# Shaping a minibinder for a Streptomyces heme-binding protein

The target was a heme-binding protein from an unclassified Streptomyces, possibly a single domain of it. Its binding site lay across largely hydrophobic strands, bordered by loops and helices.

Target sequence: MHSTRTVGLSDARPIIDVGIAEADRIGAPSNIAVADAGGGPVAHLRMDGAQLGSIEHSIDKAHTSVLVRPPAIWPGTPNRGEFWSMALSGVGRVLVFAGGLPLRIDDEVVGAVGVSDGSPERDTAVAKAAAL

Starting binder, 92 residues: MSPEEVERKIKELIEQFAKDNPEFADENGELDDTKLTVNNAKLIKELAKEIKEAIGGWNVIFEFPNLPPFAIGPDFIVPLGPFPGEFPDLFQ

The predicted pose of the binder on its target:
Amino acid sequence: MHSTRTVGLSDARPIIDVGIAEADRIGAPSNIAVADAGGGPVAHLRMDGAQLGSIEHSIDKAHTSVLVRPPAIWPGTPNRGEFWSMALSGVGRVLVFAGGLPLRIDDEVVGAVGVSDGSPERDTAVAKAAAL
Amino acid sequence: MSPEEVERKIKELIEQFAKDNPEFADENGELDDTKLTVNNAKLIKELAKEIKEAIGGWNVIFEFPNLPPFAIGPDFIVPLGPFPGEFPDLFQ
Repeated sequence: MHSTRTVGLSDARPIIDVGIAEADRIGAPSNIAVADAGGGPVAHLRMDGAQLGSIEHSIDKAHTSVLVRPPAIWPGTPNRGEFWSMALSGVGRVLVFAGGLPLRIDDEVVGAVGVSDGSPERDTAVAKAAAL
Repeated sequence: MSPEEVERKIKELIEQFAKDNPEFADENGELDDTKLTVNNAKLIKELAKEIKEAIGGWNVIFEFPNLPPFAIGPDFIVPLGPFPGEFPDLFQ
């Protein structure tokens, strides 16, 4: 086991507030989630008007986005909506999703944000704003 | 971008990669991803950079059979997989 810096609740609140502000600006009521460096949920907020079905999507996107740095073991991608799989020729597999970004201090991933309103472009915009 | 447009752009880049590097293509001229290994890291990183530029704000996770999985996002291209230090960095 090693010690690693990680997002806590006091970090997650302003991150979500920035995401809310961007979601309001573009008219995209969203679910916004923050995960810590281990992929554990720290905070989730559902804006008024955001879809209940996107609650789990925002949490899954945050969890998956922490895994963009080497973990001890790659556990695989969640098999849920808003993650699209593609077959390439041969045996390769490609998974795509929008609205998840790691949170960094310097070059260290300390957590991630995940956003879901149901539109990949708006999810990306909100997540980018929150992750600045 | 829709997920269908992301898929189309990725497929186009993979097809062009196979044309440009026929040693990694099958008899039909399509990519044979079983031929890509960590020994091809420089070429794989160049392909990943092209994909990164094509997919906008999307995240992509690649799982090729003879490579560690890796992720491409708006601001990164990183290997995923086993313990750091026990496995050579795919993109050293």

Nothing was measured experimentally; all structures and binding effects were computational predictions.

In the starting model, the binder's first strand paired with the target's backbone at R93, L95 and F97. Its first helix lay against the target's W84, M86 and V96, and its third strand reached the target's V68 and P102. Each mutant carried binder substitutions made on the best design so far and was compared with it.

## The paired strand and its surroundings

Given M1->S/F76->M, the binder was predicted to bind the target far worse. At the binder's N-terminus, M1 had made a backbone hydrogen bond to the target's E121, and in the third strand F76 had rested on the target's V68 and P102. Serine could in principle have kept a backbone bond, whereas methionine replaced a rigid ring with a flexible chain. The mutant had no reliable docked model, and neither substitution could be blamed alone.

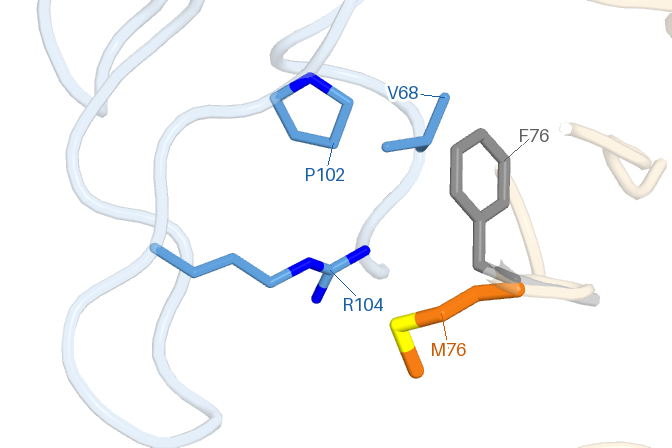
F76->M, laid onto the earlier design's pose near the target's V68, P102 and R104, with the old side chain gray, the new one orange and target residues blue. In every panel, a dashed line is a polar contact in that particular model; the text follows the consensus of the predictions, so the two can differ.

The predicted effect of E63->W on binding was neutral. In the first strand, E63 had formed a salt bridge with the target's R93 and a hydrogen bond to its W74. Tryptophan gave up both, but packed against W74 and kept the backbone pairing with R93. New packing may have offset the lost polar contacts. The substitution was not kept.

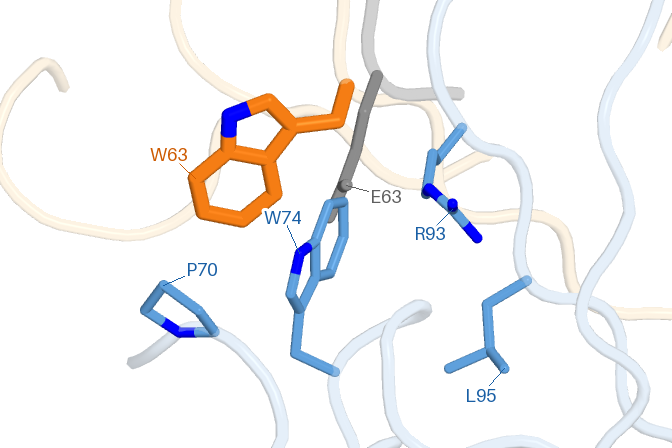
E63->W beside the target's W74, R93 and L95.

W58->V/L80->M made predicted binding weaker. From the loop before the first strand, W58 had touched the target's W84, V96, F97, A98 and P120, while L80, in a later loop, had touched its W74. Valine was probably too small to cover the surface that the indole had spanned. That remained an inference, since L80 changed too and the mutant could not be placed with confidence.

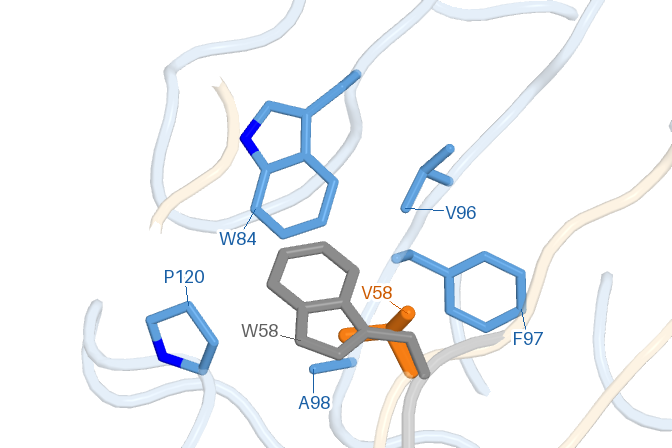
W58->V among the target's W84, V96, F97, A98 and P120.

In the V6->M/V60->E mutant, predicted binding was far weaker than in the best design so far. The two valines, in the first helix and first strand respectively, had both packed against the target's V96. No dependable pose emerged. Burying a glutamate on this nonpolar surface would likely have been costly, although the longer methionine might also have crowded it.

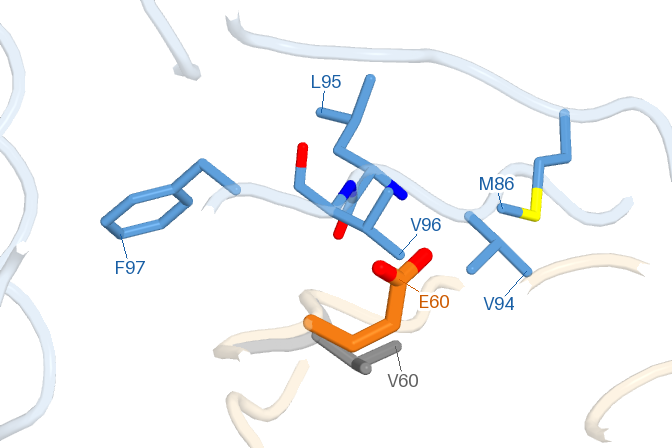
V60->E, laid onto the earlier design's pose near the target's V94, L95 and V96.

The V6->Q/F62->P mutant was expected to bind much more weakly than the best design so far. V6 had met the target's V96 from the helix, and F62 had met its V94 from the first strand. Glutamine brought a polar amide to a greasy contact, and proline, lacking a backbone NH, generally distorts strands. Either could have explained why the model found no settled binding position.

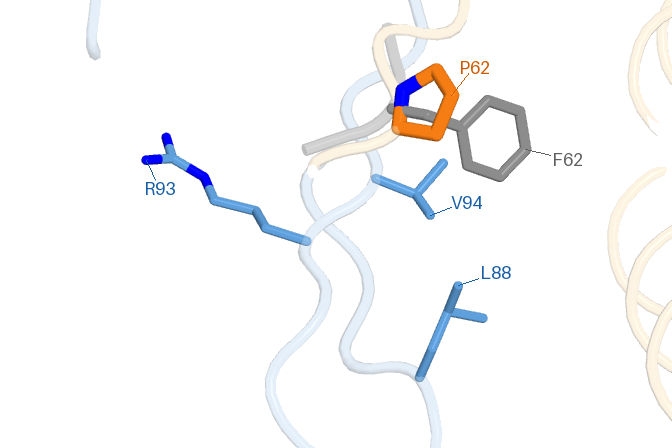
F62->P, laid onto the earlier design's pose near the target's L88, R93 and V94.

## The helix, strands and loops facing the sheet

The E7->V/F76->S mutant brought no predicted gain and no loss. In the first helix, valine packed on the target's M86 as glutamate had. In the third strand, serine exchanged the ring's contacts with the target's V68 and P102 for a hydrogen bond to its R104. Either both changes were tolerated or their effects cancelled, and the starting design stayed in place.

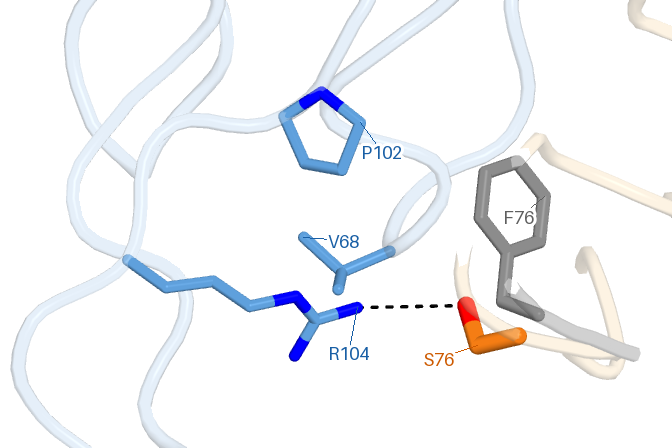
F76->S near the target's V68, P102 and R104.

With I61->V/F76->M, the binder was predicted to bind worse. In the first strand, I61 had packed on the target's W74 and L95 and paired with the backbone of L95. Valine suits strands but is one carbon smaller, so it may have left a gap. The mutant's pose was uncertain, and the accompanying loss of the F76 ring prevented a firm attribution.

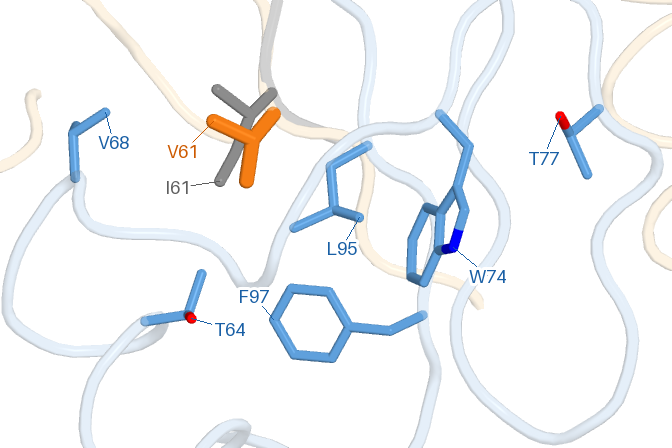
I61->V near the target's W74, L95 and F97.

The computed effect of P3->S/D33->Y on binding was negative. P3, early in the first helix, had leaned on the target's W84. The loop residue D33 had touched the target's G90 and hydrogen-bonded to the backbone of its G92. Serine offered less nonpolar surface than proline, and bulky tyrosine was a poor mimic of a short carboxylate. With no trustworthy pose, both explanations stayed open.

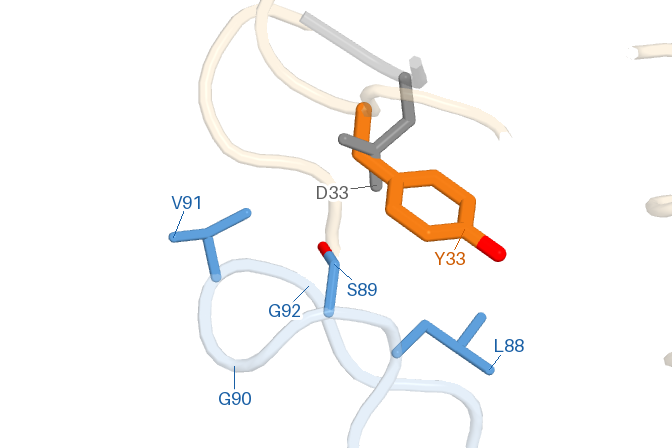
D33->Y beside the target's loop from L88 to G92.

I61->K made predicted binding far weaker. Here the first-strand position changed alone, and the mutant no longer docked convincingly. Isoleucine had sat against the target's W74 and L95, where a lysine would probably have had to bury its charge. Together with the valine mutant, this suggested a need for a well-fitting hydrophobic side chain.

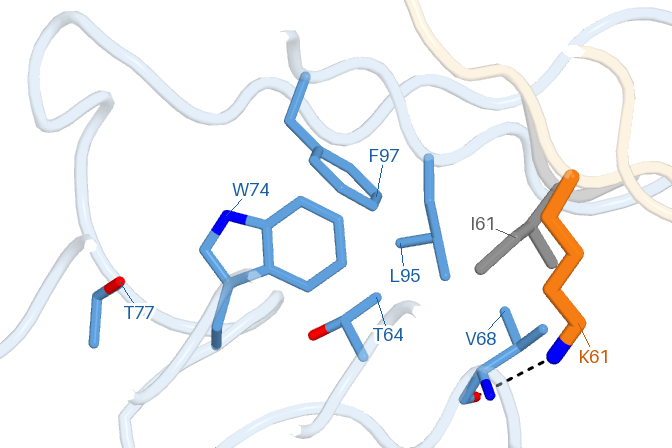
I61->K near the target's W74, L95 and F97.

In the E7->R/F83->R mutant, computed binding was much weaker than in the best design so far. E7 had packed on the target's M86 from the helix, while the loop residue F83 had made no lasting target contact. Arginine may have fitted poorly beside M86, or losing F83 may have disturbed the binder's own packing. No reliable complex was available to distinguish these ideas.

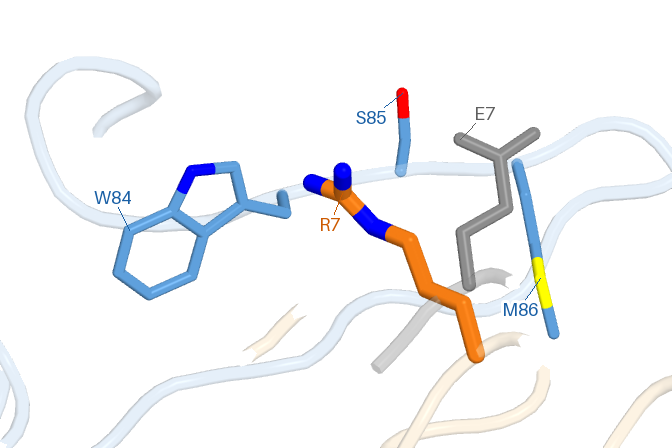
E7->R beside the target's W84, S85 and M86.

## The side of the site near the target's last helix

One would have expected the G57->I mutant to bind more tightly than the best design so far. Glycine, in the loop before the first strand, had only grazed the target's T124 and K128. Isoleucine packed against its P120, E121 and T124, plausibly filling space that glycine left empty. The pose also shifted: the binder's I61 moved from the target's W74 to its F97, and the binder's E63 lost its backbone pairing with R93. This mutant became the best design so far.

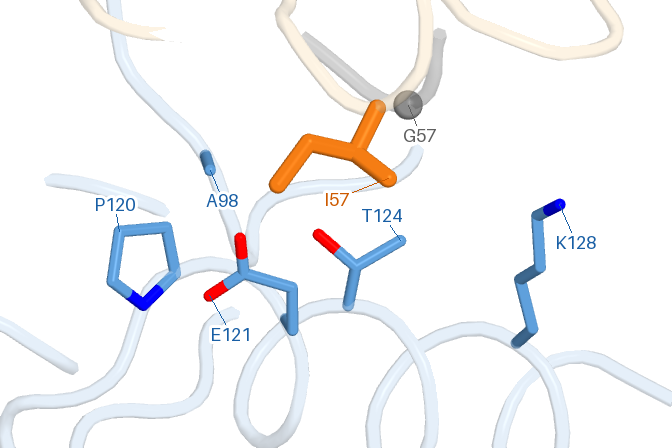
G57->I against the target's P120, E121 and T124.

The F76->E mutant was dropped, being predicted to bind worse. In the shifted pose, this third-strand phenylalanine had packed on the target's L101 and P102. Glutamate formed a salt bridge with the target's R104 instead, which apparently did not repay the lost packing. Serine had been tolerated here, albeit in another pose and with a second substitution, so the cost may have come partly from the charge.

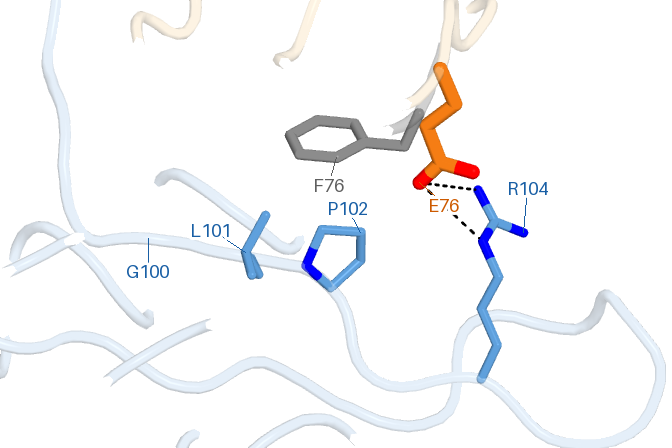
F76->E near the target's L101, P102 and R104.

## The first helix and first strand

Once given E7->L/N59->S, the binder was predicted to bind better. The helix glutamate had touched the target's M86 and L88, whereas leucine settled among its W84, S85, M86, V94 and V96. In the first strand, serine preserved asparagine's packing and backbone pairing with the target's F97, and its hydrogen bond to the backbone of G100. Leucine's broader hydrophobic contact was the likelier source of the gain, though it was not tested alone. Both substitutions were carried forward.

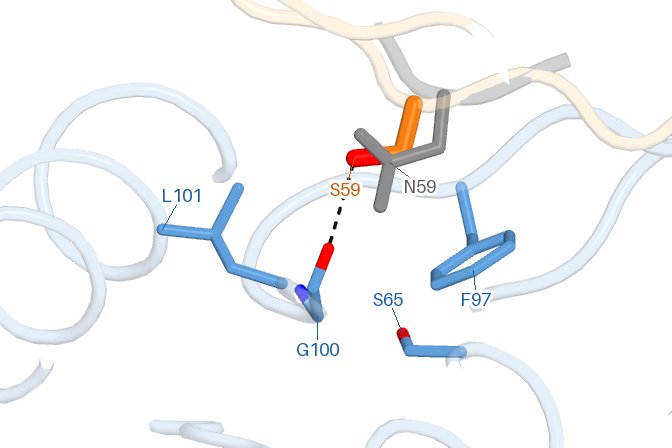
N59->S beside the target's F97, G100 and L101.

The modelled effect of K11->R on binding was neutral. Lysine and arginine both packed on the target's M86 from the first helix. Each has an aliphatic stem and a positive tip, which probably made them interchangeable here. Lysine was retained.

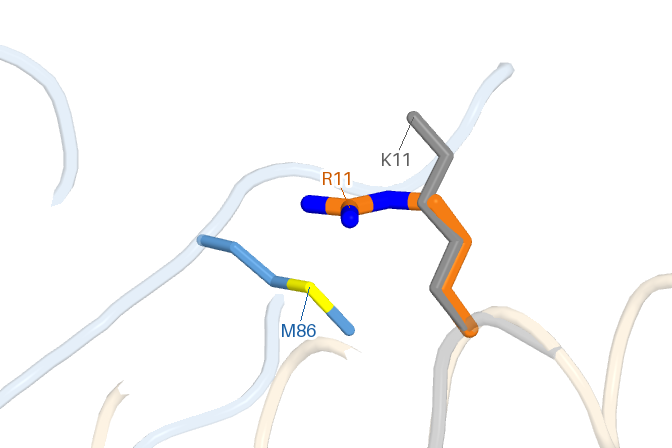
K11->R against the target's M86.

D26->N/F62->M made predicted binding stronger. Binder loop position 26 had no persistent target contact before or after. In the first strand, methionine packed on the target's V94 as phenylalanine had. Nearby, the binder's I10 gained contact with V94, while its V60 lost contact with the target's V96. A flexible methionine may have let the helix settle closer, but the contacts did not clearly explain the gain or assign it to either substitution. The pair was kept.

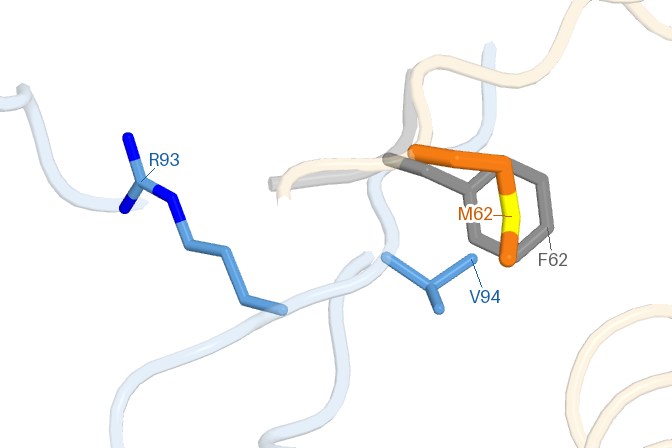
F62->M beside the target's R93 and V94.

In the L7->R mutant, predicted binding was weaker than in the best design so far. Arginine still reached the target's W84 and M86 from the helix and added a hydrogen bond to the backbone of S85, but it lost leucine's contacts with V94 and V96. Valine had been tolerated here, whereas both arginine mutants fared worse, suggesting that this patch rewarded nonpolar filling more than an extra hydrogen bond. Leucine stayed.

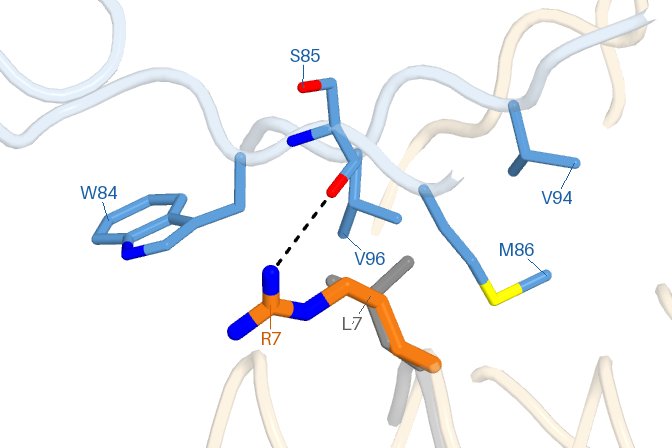
L7->R among the target's W84, S85, M86, V94 and V96.

## What the target asked of a binder

The best design overall combined E7->L/D26->N/G57->I/N59->S/F62->M. It was predicted to bind far better than the start, with a confidently modelled interface.

Final binder: MSPEEVLRKIKELIEQFAKDNPEFANENGELDDTKLTVNNAKLIKELAKEIKEAIGIWSVIMEFPNLPPFAIGPDFIVPLGPFPGEFPDLFQ

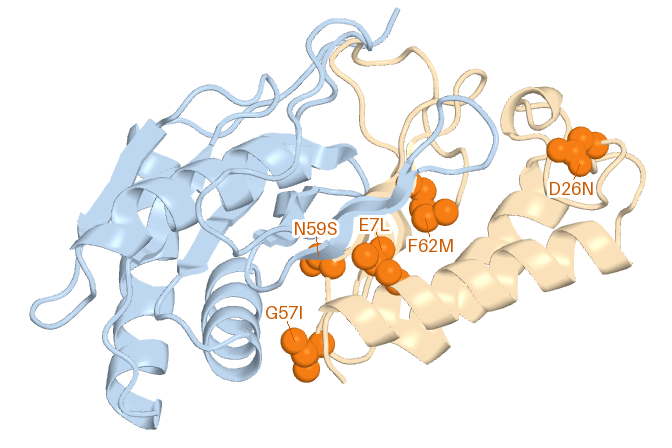
The final complex, with the target pale blue, the binder pale orange and the side chains that differ from the start as orange spheres.

The predictions favored a binder strand paired through positions 59, 61 and 63 with the target's F97, L95 and R93, surrounded by hydrophobic packing. Isoleucine suited binder position 61, and isoleucine at 57 extended the interface onto the target's P120 and T124. Leucine at 7 covered the target's patch around M86, V94 and V96, and phenylalanine at 76 met its L101 and P102. The binder's V6, D33, W58 and V60 seemed worth preserving, although they were changed only in pairs.

There was more latitude at binder position 63, which accepted glutamate or tryptophan, and at 11, which accepted lysine or arginine. Position 59 worked with asparagine or serine, and 62 with phenylalanine or methionine. The predictions argued against lysine at 61, arginine at 7 and glutamate at 76, and less directly against glutamate at 60, proline within the paired strand and a small residue at 58.